Mutating a minibinder against a DinB-like protein

The target is a DinB-like domain-containing protein from Micromonosporaceae, possibly just one domain of it: MPLRDQPAQEPFESRDLELGAALGAWSEAQTLFQLELLGPLDAPGMDPTWLLRVVGHVLQAELVLFYGPHVDVSAFRSTRPEDGLYVGGETDITPSRLTEMLDELAAVEEGDAMPNWLCPAPDY

The starting minibinder has 66 residues: QNFIISPSKFLGLPIVKLLSSKKISKKKFDYLKKKFKKIYPLPRTLVIIAETEEEKEEVIKEIKKN

The predicted pose of the binder on its target:
Amino acid sequence: MPLRDQPAQEPFESRDLELGAALGAWSEAQTLFQLELLGPLDAPGMDPTWLLRVVGHVLQAELVLFYGPHVDVSAFRSTRPEDGLYVGGETDITPSRLTEMLDELAAVEEGDAMPNWLCPAPDY
Amino acid sequence: QNFIISPSKFLGLPIVKLLSSKKISKKKFDYLKKKFKKIYPLPRTLVIIAETEEEKEEVIKEIKKN
């Protein structure tokens, strides 16, 4: 009889699964944006990755969730195109922090200022 | 190659993102910066804003050259 189960997985793999679930749950509940959730994206030599695109009247943003866990965010404020690209991100995030960041993006769409973790991208 | 090329569009402008689990090498970044002015590094993502669809295709070609 073949063994179906693999040995116990690493602790961070469980958090990565919870983060993916939180991203999916937020996306299903959200009504402010046209959105597209892609993932998990896979390529040789890459950790699994999720990409969330949101398009609203005020904000357009993309959030990339890398396992391990890291989040990169890029955004434009549609109502202030002269601001250019905003960028931000965080490492070692929890599902509750991811949800908070996503809720802050929704708050911008509803009229709030850009959160302080999204800053105009520097010139290089 | 150890990355994903993700084309998208912000405010009608074509955008190309390079997603990588590993830090993008300084050599690769410096090469792309010489060719493309609107290039923005994040820890695991590189964002290049193209002004035309033709430039977007050139960005994709240059990323793939390694």
């Amino acid at each position: 009889m073949p063994l179906r189960d693999q040995p116990a997985q690493e602790p961070f793999e469980s958090r990565d699964l919870e983060l993916g679930a939180a991203l999916g749950a937020w996306s299903e509940a959200q009504t402010l944006f046209q959105l597209e959730l892609l993932g998990p994206l896979d390529a040789p030599g890459m950790d699994p990755t999720w990409l969330l695109r949101v398009v609203g009247h005020v904000l357009q943003a993309e959030l990339v969730l890398f396992y391990g866990p890291h989040v990169d965010v890029s955004a434009f404020r549609s109502t202030r195109p002269e601001d250019g690209l905003y960028v931000g991100g965080e490492t070692d995030i929890t599902p509750s922090r991811l949800t908070e960041m996503l809720d802050e993006l929704a708050a911008v769409e509803e009229g709030d200022a850009m959160p302080n973790w999204l800053c105009p991208a520097p010139d290089y | 190659q150890n990355f994903i090329i993700s084309p998208s569009k912000f405010l009608g402008l074509p955008i190309v993102k390079l997603l990588s689990s590993k830090k993008i090498s300084k050599k690769k970044f410096d090469y792309l910066k010489k060719k493309f002015k609107k290039i923005y590094p994040l820890p695991r993502t590189l964002v290049i804003i193209a002004e035309t669809e033709e430039e977007k295709e050139e960005v994709i070609k240059e990323i793939k050259k390694n």

The site spans target strands bearing Arg53, Gln60, Glu62, Val64, Phe66, His70, Asp72 and Phe76, with helical Pro81 and loop residues such as Met46, Leu85 and Tyr124. All structures here are predicted, and every change in binding is computed from them rather than measured. Each mutant is made from the reference, the best binder so far, and compared with it.

Binder loop residue Leu42 packs on target Asp72 and Val87, and Pro43 on target His70. What do L42I and P43D do?

Prediction: The modelled interaction gets stronger, and this becomes the reference. Ile42 keeps leucine's contacts, while Asp43 adds a hydrogen bond to target His70 that proline cannot make. That bond may help, though neither mutation is tested alone.

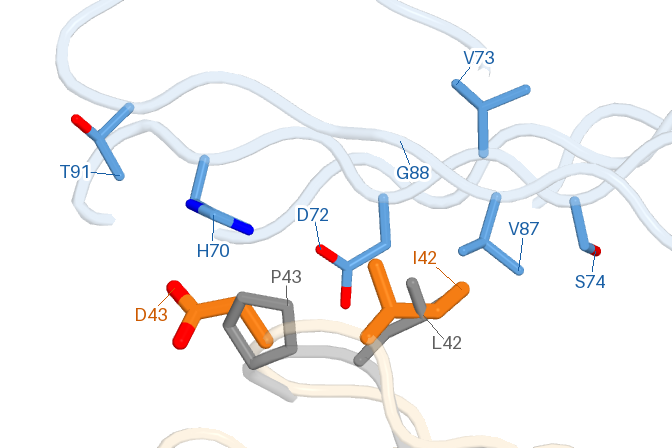
L42I and P43D near target His70, Asp72 and Val87, with old side chains gray, new ones orange and target residues blue. The close-ups each come from a single predicted structure, whose polar contacts are dashed; a bond that most other predictions lack is treated as absent in the text.

Binder Phe3 grazes target Ala43 and Met46, while Leu19 rests on target Val64 and Phe66. What follows from F3I and L19K?

Prediction: Modelled binding is far weaker, with no reliable pose. Burying lysine's charge against two hydrophobic side chains is a plausible cause, but F3I may contribute.

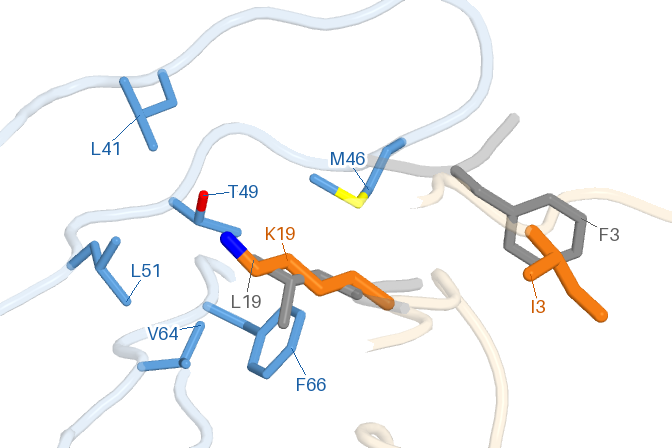
L19K and F3I near target Met46, Val64 and Phe66.

Binder Lys17 forms a salt bridge with target Glu62 and a hydrogen bond to target Ser74. How does K17L fare with L19I, at the contact with target Val64 and Phe66?

Prediction: The modelled interaction holds about level, so the reference stays. Ile19 preserves the hydrophobic packing. Leu17 lies against target Glu62 without either polar bond, suggesting that those bonds are dispensable or their loss is offset.

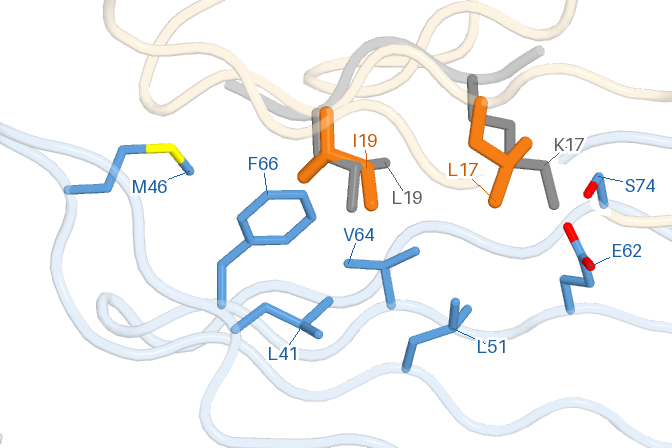
L19I and K17L near target Glu62, Val64, Phe66 and Ser74.

Binder Thr45 hydrogen-bonds to target Asp72 through both backbone and side chain. What happens with T45I?

Prediction: The modelled interaction weakens sharply. Ile45 keeps the backbone bond and reaches target Val64 and Phe66, but the side-chain bond goes, as does binder Ser8's bond to target Glu62. Extra hydrophobic contact apparently cannot replace a hydroxyl paired with aspartate.

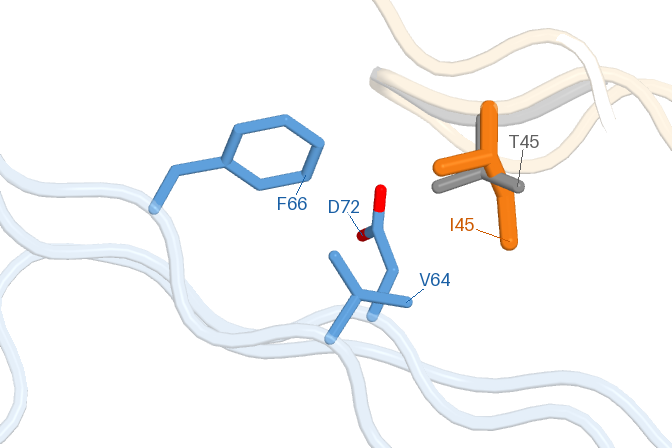
T45I near target Val64, Phe66 and Asp72.

Binder Pro14 has no steady target contact, and Lys17 still bonds to target Glu62 and Ser74. What about P14Y with K17L?

Prediction: This pair strengthens the modelled interaction and is carried forward. Tyr14 makes no lasting contact, and Leu17 only packs on target Glu62. The contacts do not explain the gain.

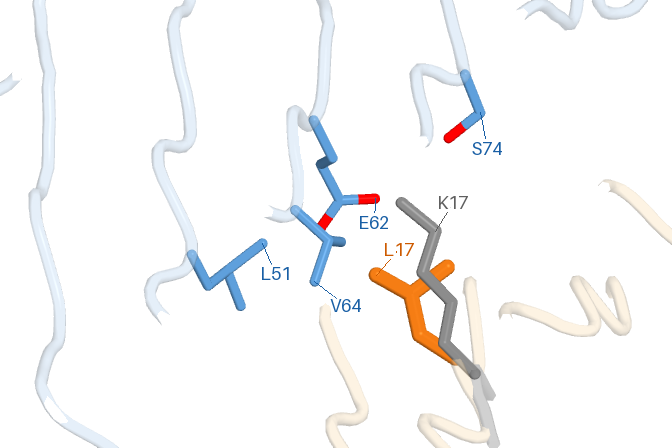
K17L near target Glu62, Val64 and Ser74.

Binder Phe10 sits against target Gln60, Phe76 and Ser78, and Ile42 against target Asp72 and Val87. What is the effect of F10N and I42D?

Prediction: Modelled binding becomes much weaker, and no pose is trustworthy. Asparagine gives up a broad aromatic surface, while aspartate would put negative charge beside target Asp72. Either could be responsible.

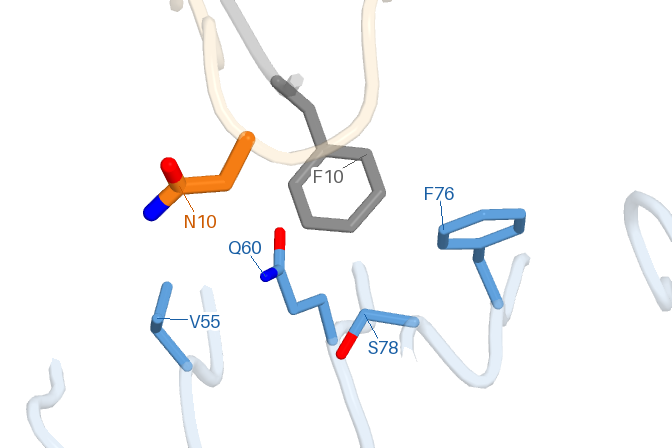
F10N near target Gln60, Phe76 and Ser78.

Binder Ser21 and Arg44 hydrogen-bond to the target backbone at Asp47 and Tyr67, respectively. Arg44 also touches target Phe66, His70 and Asp72. How do S21L and R44Q compare?

Prediction: The modelled interaction is weaker. Leu21 has no steady contact, and Gln44 keeps arginine's other contacts but misses target Tyr67. The two lost bonds may account for the decline.

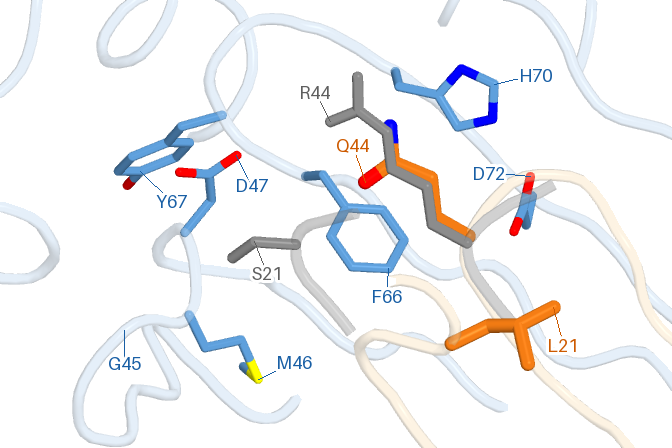
R44Q and S21L near target Asp47, Phe66, Tyr67 and His70.

Binder Lys33 leans on target Tyr124, and Tyr40 on target Leu85 and Ala121. What comes of K33E and Y40H?

Prediction: Modelled strength is essentially unchanged, and the pair is not kept. Glu33 lets go of target Tyr124, while His40 picks it up and retains tyrosine's partners. One contact may compensate for the other.

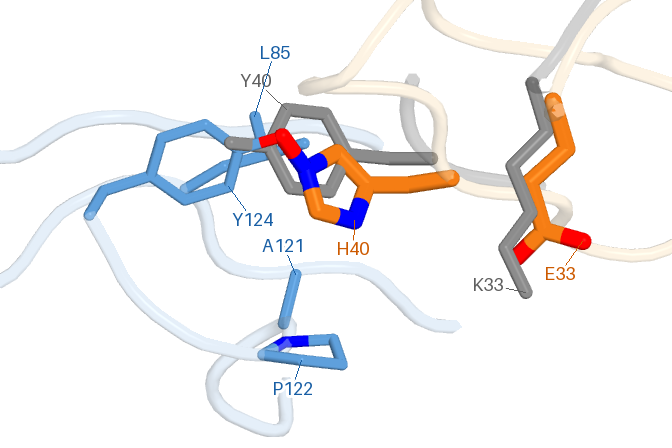
Y40H and K33E near target Leu85, Ala121 and Tyr124.

Binder Pro7 now only brushes target Arg53, and Lys38 has no regular partner on the target. What do P7I and K38R do?

Prediction: A stronger modelled interaction makes this the reference. Arg38 stays out of contact, but the binder backbone bonds to target Arg53 at Ile7 and to target Gln60 at Lys9. Isoleucine may suit this strand better than proline, although its share of the gain is unknown.

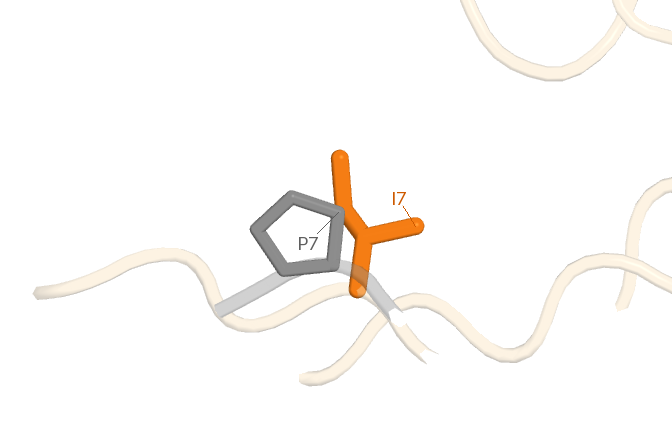
P7I, with no target residue near enough to be drawn.

Binder Ser6 hydrogen-bonds to target Arg53, and the backbone of Lys9 to target Gln60. What changes with S6D and K9N?

Prediction: The modelled interaction is much the same, so the reference stands. Asn9 keeps the backbone bond. Asp6 forms a salt bridge with target Arg53, perhaps cancelled by repulsion from nearby target Glu62 and the loss of binder Ile7's backbone bond.

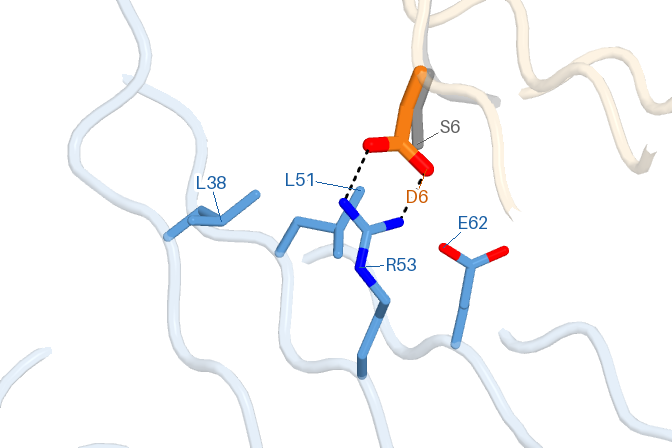
S6D near target Leu51, Arg53 and Glu62.

Binder Leu17 packs on target Glu62, and Asp43 bonds to target His70 while lying near the like-charged target Asp72. What if L17K and D43P restore the starting residues?

Prediction: The modelled interaction becomes far weaker. Lys17 regains its polar bonds, but Pro43 loses target His70, and binder Ser8 loses its bond to target Glu62. Since the earlier exchange of Lys17 for leucine alongside L19I was neutral, position 43 is the likelier cause, though this is not isolated.

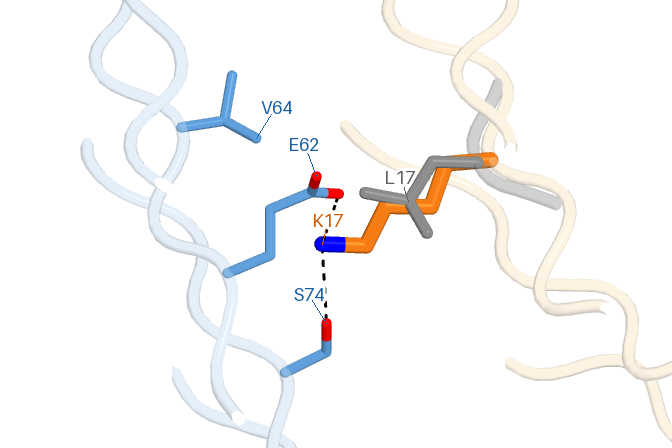
L17K near target Glu62, Val64 and Ser74.

Binder Leu17 has target Glu62 as its only partner. What does L17V do alone?

Prediction: It weakens the modelled interaction. Val17 still touches that glutamate, and new contacts appear elsewhere, so the reason is unclear. The shorter side chain may fill the space less well.

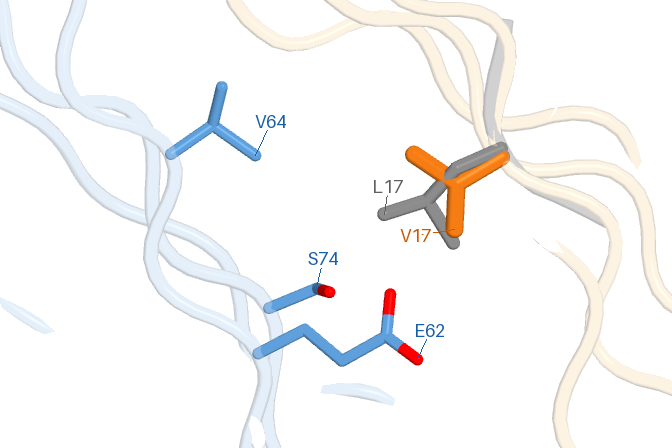
L17V near target Glu62, Val64 and Ser74.

Binder Ser25 lies in a helix, without steady target contact. What is the result of S25L?

Prediction: Modelled binding gets stronger, and the mutation is kept. Leu25 makes no steady contact either. Binder Ser8 gains packing on target Arg53 while several peripheral contacts vanish. The effect seems indirect, perhaps through leucine's preference for helices.

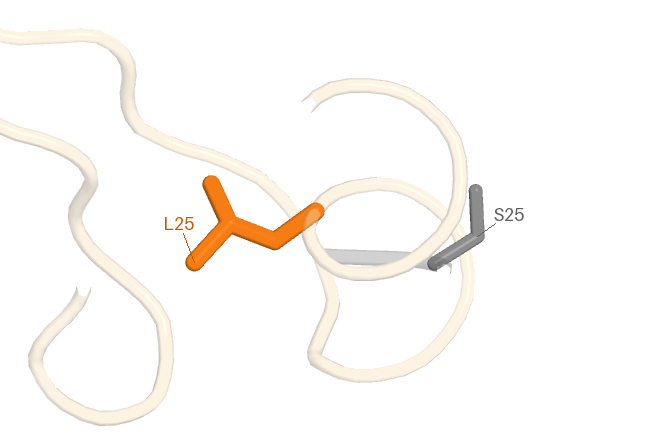
S25L, with the old binder laid onto the new pose and no target residue near enough to be drawn.

Binder Ile4 packs on target Ala43 and Met46, and Phe10 on target Gln60, Phe76, Ser78 and Pro81. How do I4K and F10Y fare?

Prediction: The modelled interaction loses strength. Lys4 leaves its hydrophobic partners for a bond to the backbone of target Asp42. Tyr10 bonds to target Ser78, but both it and binder Leu11 lose target Pro81. The new hydrogen bonds seem a poor exchange for that packing.

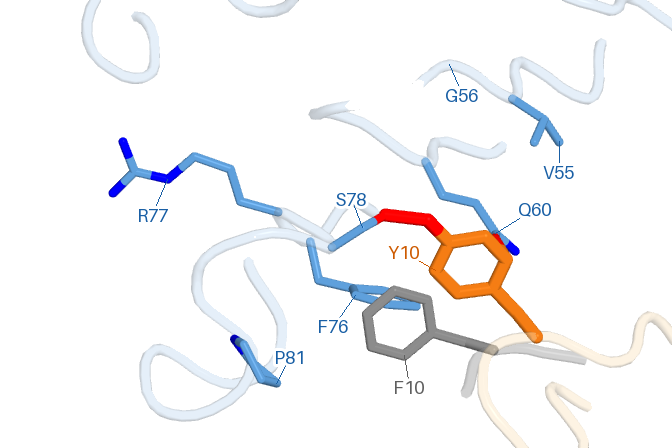
F10Y near target Gln60, Phe76, Ser78 and Pro81.

Binder Leu11 touches target Pro81, and Leu17 target Glu62. What happens with L11F and L17F?

Prediction: The result is a weaker modelled interaction. Phe11 shifts from target Pro81 to Ser78, and Phe17 finds no additional partner. A rigid ring may be too bulky at either position.

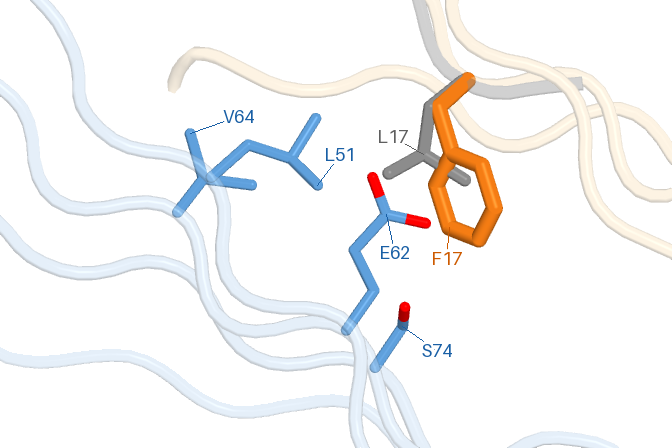
L17F near target Leu51, Glu62, Val64 and Ser74.

With binder Leu11 on target Pro81 and Asp43 bonded to target His70, what do L11I and D43L do?

Prediction: Modelled binding weakens greatly, leaving no dependable pose. Leucine cannot hydrogen-bond to the histidine through its side chain, which fits the result with D43P, but isoleucine's different branching may also matter.

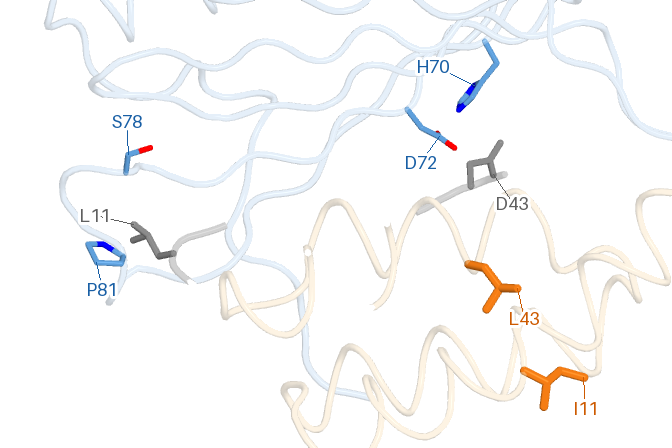
D43L and L11I near target His70, Asp72 and Pro81, with the mutant laid onto the reference's pose.

The best design carries P7I, P14Y, K17L, S25L, K38R, L42I and P43D. It has a confidently modelled interface and is predicted to bind far more strongly than the start: QNFIISISKFLGLYIVLLLSSKKILKKKFDYLKKKFKRIYPIDRTLVIIAETEEEKEEVIKEIKKN

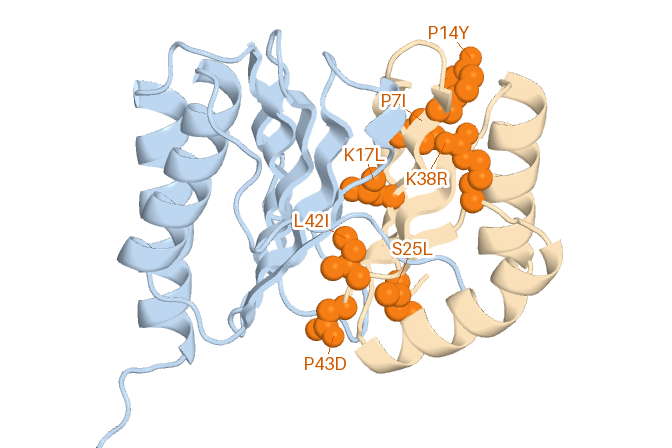
The final complex, with the target pale blue, the binder pale orange and side chains that differ from the start as orange spheres.

What does this target want from a binder? The predictions favor polar partners for target Asp72 and His70: threonine at binder position 45 and, less directly shown, aspartate at 43. They favor leucine over valine at binder position 17, against target Glu62. Evidence from paired mutations supports hydrophobic binder residues elsewhere: Ile4 on target Met46, Phe10 and Leu11 around target Phe76 and Pro81, leucine or isoleucine at 19 on target Val64, and Ile42 on target Val87. Binder Arg44 and the helical Leu25 also look worth keeping.

The predictions argue against charges at binder positions 4, 19 and 42, against hydrophobic replacements at 43 and 45, and against assuming that an added salt bridge or hydrogen bond will repay lost packing.